# Mutating an antibody Fv against a cupin barrel protein

The target was a cupin 2 conserved barrel domain-containing protein from Actinomycetes, possibly a single domain of it. The binding site consisted mostly of loops, with some adjoining strands.

Target sequence: MPVAYIRLYSDAEGHSRFEDVSPLGRTTGVVESDLRATFSEPMPADWVVFRHVVHEADDSRPHNAPRRQFIIMLKGECEVETSTGEKRRLGPGSVLLTEDTEGLGHITRRIGEGDRLTLLIPLGPEL

Starting Fv: VH: QVQLQQPGSELVRPGASVKLSCKASGYDALLYPLHWVKQRPGQGLEWIGNIDPLDGKTNYNEKFKRKATLTVDTSSNTAYMELSSLTSEDSAVYFCTVHEYEYWGQGTSVTVSS VL: DVVMTQTPLSLPVSLGDQASISCRSSQSLSNKKPKYGLHWYLQKPGQSPKLLIYKISFRASGVPDRFSGSGSGTDFTLKISRVEAEDLGVYFCSQASLKSATFGGGTKLEIK

A model of the two together, with the target as the first chain:
Amino acid sequence: MPVAYIRLYSDAEGHSRFEDVSPLGRTTGVVESDLRATFSEPMPADWVVFRHVVHEADDSRPHNAPRRQFIIMLKGECEVETSTGEKRRLGPGSVLLTEDTEGLGHITRRIGEGDRLTLLIPLGPEL
Amino acid sequence: QVQLQQPGSELVRPGASVKLSCKASGYDALLYPLHWVKQRPGQGLEWIGNIDPLDGKTNYNEKFKRKATLTVDTSSNTAYMELSSLTSEDSAVYFCTVHEYEYWGQGTSVTVSS
Amino acid sequence: DVVMTQTPLSLPVSLGDQASISCRSSQSLSNKKPKYGLHWYLQKPGQSPKLLIYKISFRASGVPDRFSGSGSGTDFTLKISRVEAEDLGVYFCSQASLKSATFGGGTKLEIK
Repeated sequence: MPVAYIRLYSDAEGHSRFEDVSPLGRTTGVVESDLRATFSEPMPADWVVFRHVVHEADDSRPHNAPRRQFIIMLKGECEVETSTGEKRRLGPGSVLLTEDTEGLGHITRRIGEGDRLTLLIPLGPEL
Repeated sequence: QVQLQQPGSELVRPGASVKLSCKASGYDALLYPLHWVKQRPGQGLEWIGNIDPLDGKTNYNEKFKRKATLTVDTSSNTAYMELSSLTSEDSAVYFCTVHEYEYWGQGTSVTVSS
Repeated sequence: DVVMTQTPLSLPVSLGDQASISCRSSQSLSNKKPKYGLHWYLQKPGQSPKLLIYKISFRASGVPDRFSGSGSGTDFTLKISRVEAEDLGVYFCSQASLKSATFGGGTKLEIK
């Protein structure tokens, strides 16, 4: 499975935007004697947190990301809409980097009736 | 529908401490930072600080940094604010609010009286 | 620290009047990145604040279209096109982020 993530950030005008990022491409080395691997650059992270969202959120109003973090969808689906109206559906295996901690924010809408299980990886402030 | 439940009133003595609660119900209201706001009678609103329920990290208004301590108990979906070394200046209504100020508790009236 | 100054402090009106309330931030007019954390609230006696306008100009759910917000830089305005009895109370602005907030001192909208 290709490793790519969606970056959600605020532009200079305060609008939230998506950017597709392909972190693999700085490959070196062999992880094991019989395998080859491609690596991203390492990214410092504070924590790894499992989050279980059990309730339906009716979030028709835009909100900012509460912190700079990766969100990895493990179970369930949602739709993320930017302040410009661009939409992305996220399901299991989707990776989102939220960086829109200021600006107009984004909307997250639940897809279906199931719970969501996500892995959160807070990062430090953007350099 | 998010709801924030706060006790109606607390009567406390000068020099004591009080721990105020804010219990969230509805959808997972503690997905975002929870804020505390002070309002003295006939006065405006003062932001005290917030707490991120994910990791307990806090931000404080400098004015309240030595007055208030914010905590959260995610297992009970309850945020707490402890006010220490109470004086008459601490007599006020204290609100909790979430979702970037969209949902508010009804407030707890704290009266500091000998 | 940011100071939010509201004018007027009291705004007596007749029902049906237009009302306009001003909020000014003490922060400099540096425009390196637009700040959208400007919100407006109505508080009625004995109640908690109710969000009316968020991010300068967006109406919160259930807020009538007679309320509008505008402004940029350091100067912001809430307008009520035709005041109704349910609109009476104290209006607050705030400049807020996820890490801090400052409220204006309030404007009492009352029948003269």

Numbering runs sequentially along each chain. At the start, heavy-chain acids paired with target Arg61 and Arg67, both chains contacted target Pro66, and the light chain gathered around target Leu104. All structures and outcomes here are computed predictions, untested by experiment.

## Round 1: heavy-chain E102W

Heavy-chain Glu102 formed a salt bridge with target Arg61. E102W was predicted to be strongly unfavorable for binding and was dropped. Tryptophan lay against that arginine, and heavy-chain Tyr103 gained a hydrogen bond to it, but neither apparently replaced the charge pairing. Contacts with target Val49 and Asp46 also disappeared.

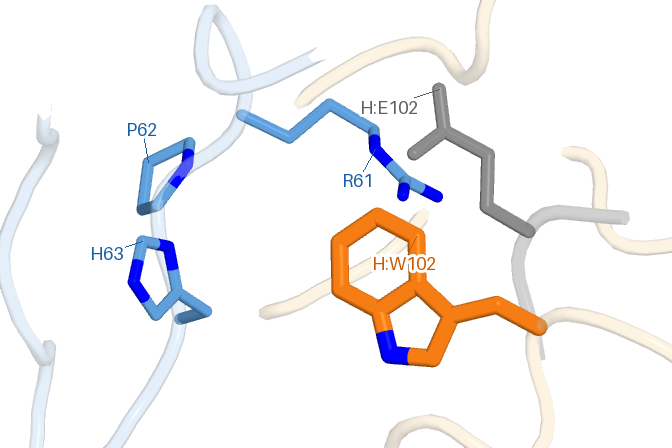
Heavy-chain E102W beside target Arg61, Pro62 and His63, with the old side chain gray, the new one orange and target residues blue. Only one of the repeated predictions is pictured each time, with dashes for its possible hydrogen bonds; the text follows the consensus of the predictions, so the two can differ.

## Round 2: heavy-chain D28E

Heavy-chain Asp28 only grazed target His55. Judged against the baseline, the D28E variant's modelled hold was looser, and it was set aside. The longer acid formed a salt bridge with target Arg51, but heavy-chain His99 lost its backbone hydrogen bond to target Arg61, possibly outweighing the gain.

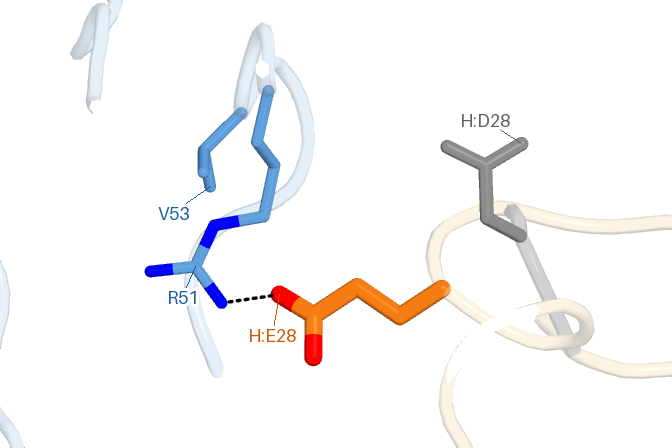
Heavy-chain D28E near target Arg51 and Val53, with the old binder laid onto the new pose.

## Round 3: heavy-chain Y27R/D52T/E102D

Heavy-chain Tyr27 rested against target His55 and Ala57, while heavy-chain Asp52 and Glu102 paired with target Arg67 and Arg61, respectively. With Y27R/D52T/E102D, the Fv was predicted to bind far more loosely, so the baseline stayed. The variant could not be placed reliably. Removing one acid and shortening another may have weakened both arginine pairings.

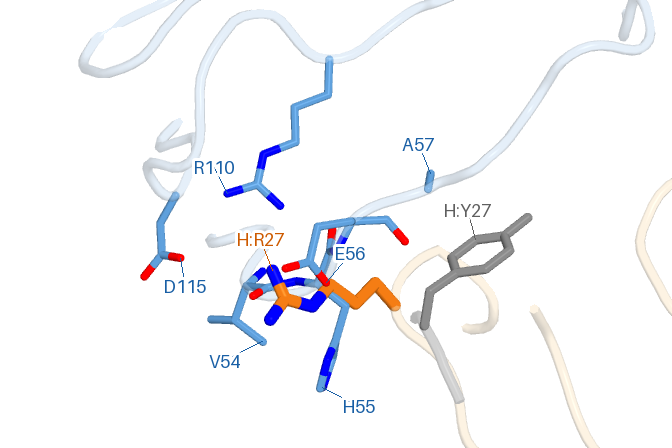
Heavy-chain Y27R, laid onto the earlier pose, near target His55, Glu56 and Ala57.

## Round 4: heavy-chain D28L/Y32S, light-chain L98W

Heavy-chain Asp28 brushed target His55, and heavy-chain Tyr32 and light-chain Leu98 both contacted target Pro66. Introduced together, the mutations severely compromised predicted affinity and were discarded. No dependable pose emerged. Shrinking one neighbor of the proline while enlarging another could have spoiled the fit.

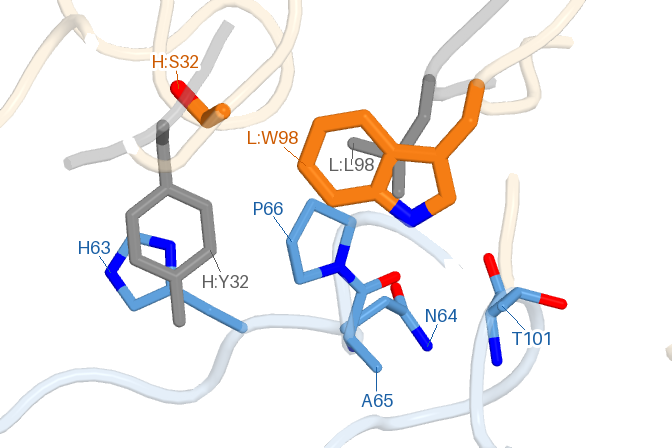
Light-chain L98W and heavy-chain Y32S near target His63, Pro66 and Thr101.

## Round 5: heavy-chain E102Y, light-chain K33W/K55Y

Heavy-chain Glu102 paired with target Arg61, and light-chain Lys33 touched target Ser10. Light-chain Lys55 hydrogen-bonded to target Asn64 and the Gly103 backbone while lying along Leu104. In silico, the mutations lowered affinity sharply and were not kept. The pose was unresolved, but replacing three charged residues with bulky aromatics plausibly sacrificed polar contacts.

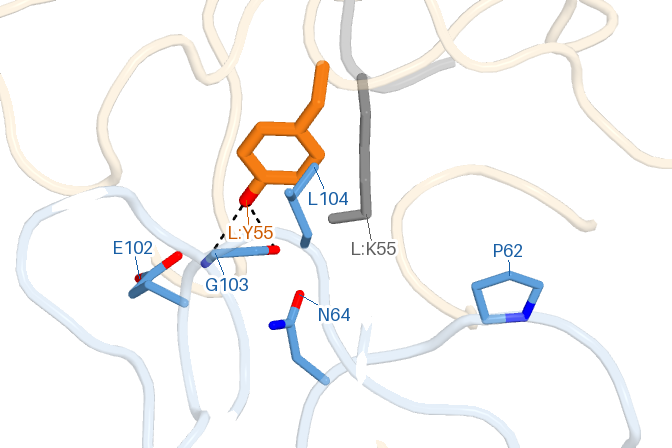
Light-chain K55Y near target Asn64, Gly103 and Leu104.

## Round 6: heavy-chain D28Y/D55V, light-chain K55L

Heavy-chain Asp28 and Asp55 skimmed target His55 and Trp47, respectively, while light-chain Lys55 engaged target Asn64, Gly103 and Leu104. The combination was computed to be highly unfavorable for binding and was dropped. Its placement was uncertain. Leucine cannot make lysine's side-chain hydrogen bonds, which may have contributed.

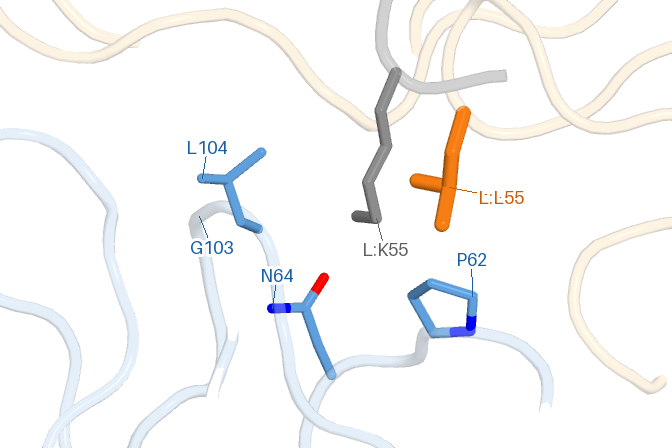
Light-chain K55L beside target Asn64, Gly103 and Leu104.

## Round 7: heavy-chain L31E/H99G, light-chain P34T

Heavy-chain Leu31 hardly reached target Arg51. Heavy-chain His99 contacted target His63 and bonded through its backbone to target Arg61, and light-chain Pro34 rested on target Glu13. Against the baseline, this variant's predicted hold was firmer, and it became the new baseline.

Heavy-chain Glu31 formed a salt bridge with target Arg51 and a backbone hydrogen bond to target Arg67. Heavy-chain Gly99 kept only the backbone bond, which needs no side chain. Light-chain Thr34 made no steady contact, but its neighbors Lys32, Lys33 and Lys35 gained contacts with target Ser10, Glu102 and Glu13, respectively. Better charge matching and a resettled light-chain loop may both have helped, though no mutation was tested alone.

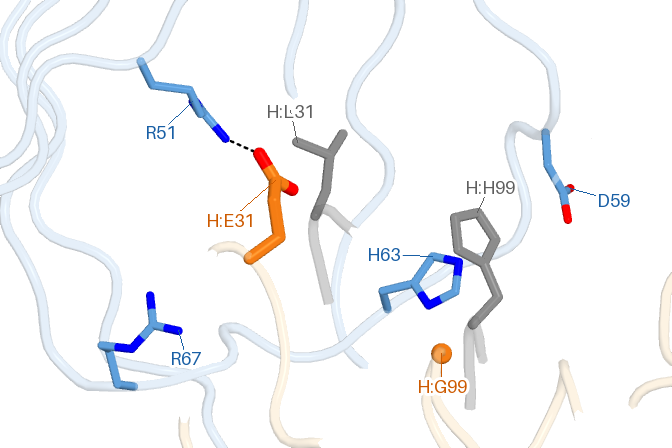
Heavy-chain L31E/H99G with target Arg51, His63 and Arg67.

## Round 8: heavy-chain D28L, light-chain K33R/L98I

Heavy-chain Asp28 now lacked a steady partner, while light-chain Lys33 and Leu98 touched target Glu102 and Pro66, respectively. The mutations left computed affinity roughly conserved and were not adopted. Heavy-chain Leu28 stayed unengaged, light-chain Arg33 kept the lysine's contact, and light-chain Ile98 met target Thr101 instead. Both contacting positions retained their chemical character, probably limiting the effect.

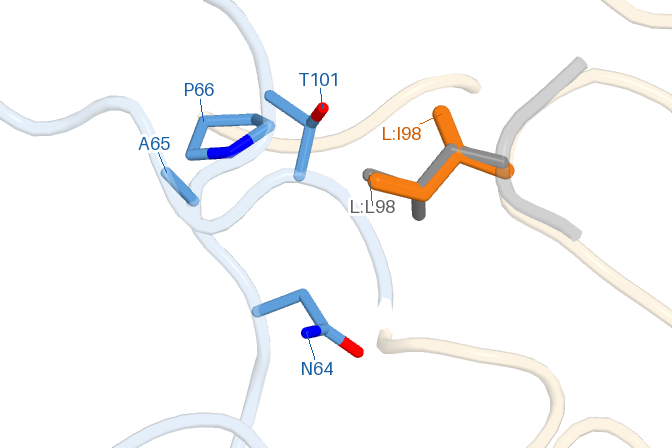
Light-chain L98I near target Pro66 and Thr101.

## Round 9: heavy-chain E100I, light-chain Y36L/K55G

Heavy-chain Glu100 contacted target His63 and hydrogen-bonded to the Asn64 backbone. Light-chain Tyr36 covered target Gly14, Gly103 and Leu104, and light-chain Lys55 bonded to target Asn64 and Gly103. In silico, the set reduced affinity greatly, leaving the baseline unchanged. No trustworthy pose remained, perhaps because hydrogen bonds and a flat aromatic surface were removed together.

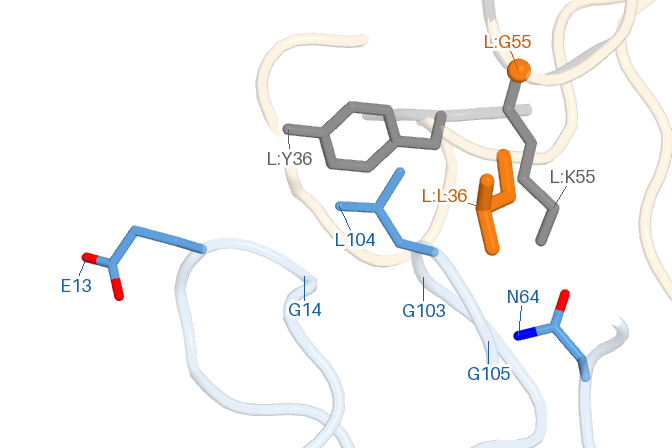
Light-chain Y36L/K55G, laid onto the earlier pose, near target Gly14, Asn64 and Leu104.

## Round 10: heavy-chain Y32I/P33R/L54K

Heavy-chain Tyr32 bonded to the target Asn64 backbone and leaned on Pro66, which heavy-chain Pro33 grazed. Heavy-chain Leu54 nestled among target Val49, Arg67 and Pro122. Y32I/P33R/L54K was predicted to be very unfavorable for binding and was discarded. The pose was unreliable, but added positive charge probably suited a partly hydrophobic patch beside an arginine poorly.

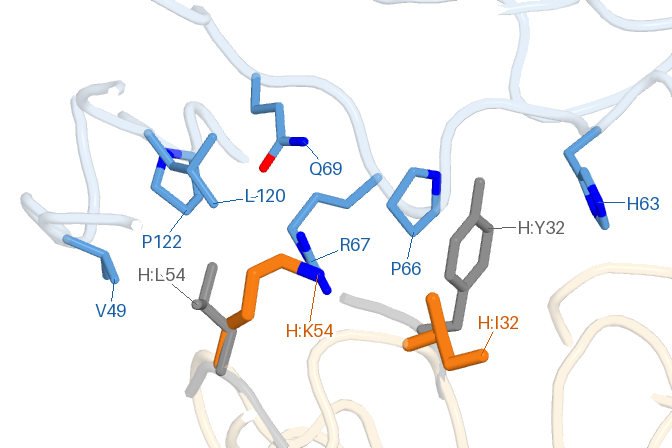
Heavy-chain Y32I/L54K, laid onto the earlier pose, near target Val49, Pro66 and Arg67.

## Round 11: light-chain K35R

Light-chain Lys35 hydrogen-bonded to the backbone of target Glu13. With K35R, the Fv was expected to bind much like the baseline, which was retained. Arginine made no lasting contact, suggesting that this hydrogen bond contributed little.

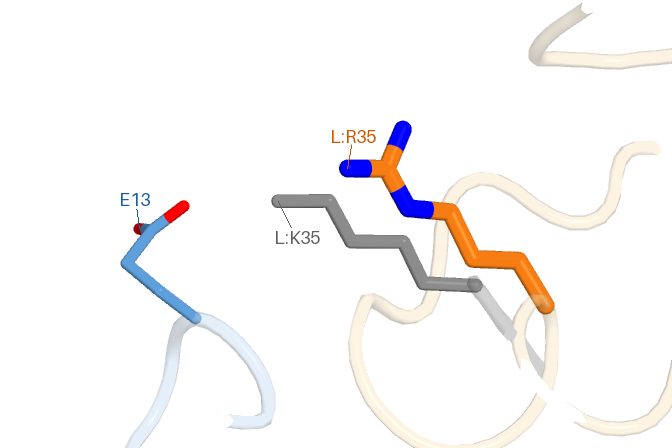
Light-chain K35R near target Glu13.

## Round 12: light-chain G37T

Light-chain Gly37 had no steady contact with the target. Introduced into the binder, G37T improved predicted affinity and was carried forward. Threonine made no steady contact either, and light-chain Lys35 lost its hydrogen bond to the target Glu13 backbone. The contacts did not explain the gain, though replacing a flexible glycine may have steadied the loop.

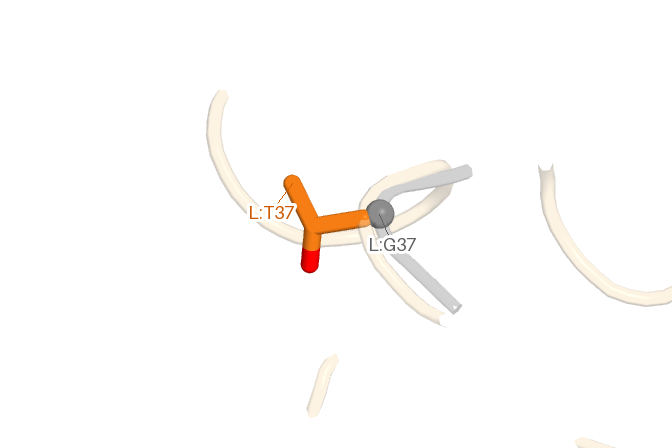
Light-chain G37T, with no target residue close enough to be drawn.

## Round 13: heavy-chain L54W/Y103W, light-chain Y54W

Heavy-chain Leu54 contacted target Val49, Arg67 and Pro122, heavy-chain Tyr103 brushed target Ser60, and light-chain Tyr54 lay against target Arg61. In silico, the three tryptophans lowered affinity steeply and were dropped. Heavy-chain Trp54 additionally reached target Trp47 and Leu120, but the pose shifted. Target Arg61 lost its hydrogen bonds with heavy-chain Gly99 and Glu100 and its salt bridge with the latter, likely costing more than the added packing returned.

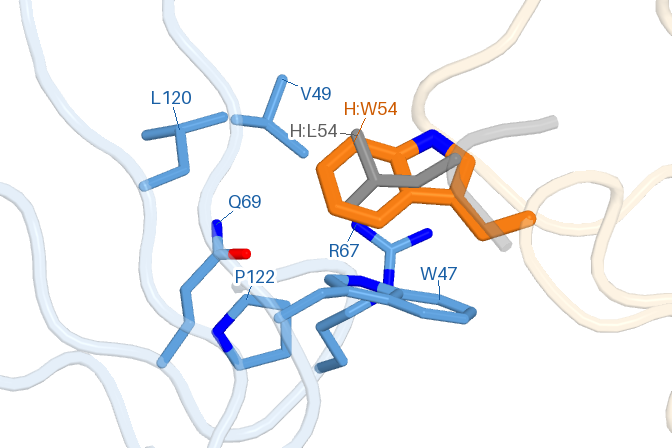
Heavy-chain L54W among target Trp47, Val49, Arg67, Leu120 and Pro122.

## Round 14: heavy-chain Y32R, light-chain K55Q/L98I

Heavy-chain Tyr32 contacted target His63 and Pro66, light-chain Lys55 bonded to target Asn64, Gly103 and Leu104, and light-chain Leu98 skimmed target Pro66 and Thr101. The set was predicted to be about neutral for binding and was not adopted.

Heavy-chain Arg32 gained a salt bridge with target Asp59 and a hydrogen bond to His63. Light-chain Gln55 held only target Leu104, keeping the backbone hydrogen bond, while light-chain Phe58 lost contact with that leucine. Light-chain Ile98 settled against target Pro66. Gains and losses may have cancelled.

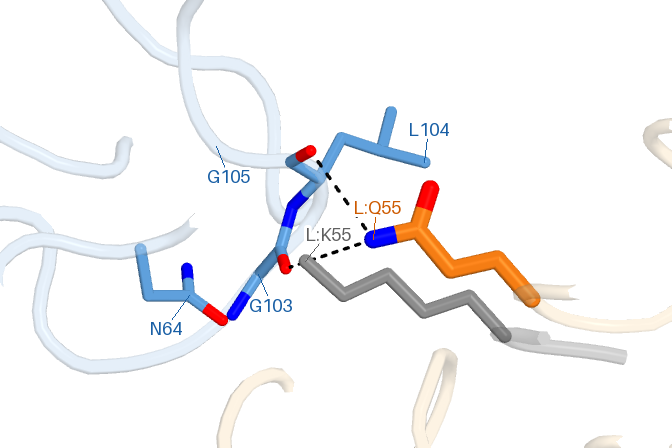
Light-chain K55Q near target Asn64, Gly103 and Leu104.

## Round 15: light-chain K35R/F58I/S97N

Light-chain Lys35 now formed a salt bridge with target Glu13, light-chain Phe58 rested on target Leu104, and light-chain Ser97 had no steady partner. Compared with the baseline, the variant's modelled hold was far looser, and it was discarded.

In a shifted pose, light-chain Arg35 bonded to the backbone of target Asp11 and Ala12, while light-chain Ile58 and Asn97 met target Pro62 and Glu102, respectively. As in round 13, heavy-chain Glu100 lost its bonds to target Arg61, a plausible cause of the decline.

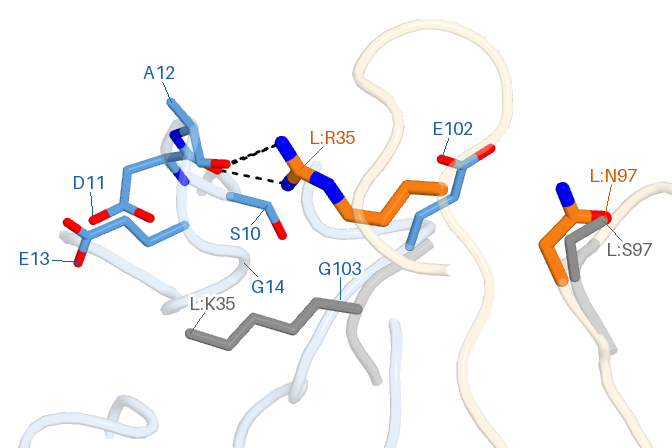
Light-chain K35R/S97N near target Asp11, Ala12 and Glu102, with the old binder laid onto the new pose.

## The resulting design

The best design carried heavy-chain L31E/H99G and light-chain P34T/G37T. It was predicted to bind far better than the starting Fv, with moderate confidence in its interface.

Final Fv: VH: QVQLQQPGSELVRPGASVKLSCKASGYDALEYPLHWVKQRPGQGLEWIGNIDPLDGKTNYNEKFKRKATLTVDTSSNTAYMELSSLTSEDSAVYFCTVGEYEYWGQGTSVTVSS VL: DVVMTQTPLSLPVSLGDQASISCRSSQSLSNKKTKYTLHWYLQKPGQSPKLLIYKISFRASGVPDRFSGSGSGTDFTLKISRVEAEDLGVYFCSQASLKSATFGGGTKLEIK

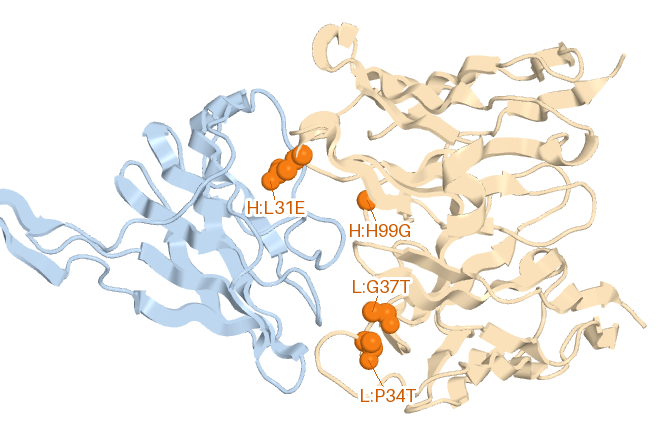
The final complex, with the target pale blue, the binder pale orange and side chains that differ from the start as orange spheres.

## What this target wants from a binder

The predictions favored acids facing the target's arginines: heavy-chain Glu100 and Glu102 at target Arg61, heavy-chain Asp52 at target Arg67, and heavy-chain Glu31 at target Arg51. Heavy-chain Leu54 and Tyr32 supplied hydrophobic packing around target Val49 and Pro66.

On the light chain, the favored design kept aromatic Tyr36 and Phe58 against target Leu104, a hydrogen-bond donor at light-chain position 55, and lysines near target Glu13 and Glu102. Threonine was preferred to glycine at light-chain position 37, despite making no steady contact.

The predictions argued against tryptophan at heavy-chain position 102 and against new contacts gained at the expense of target Arg61. Added positive charge near target Arg67, and tyrosine, leucine or glycine at light-chain position 55, also fared poorly, although these were tried only alongside other mutations.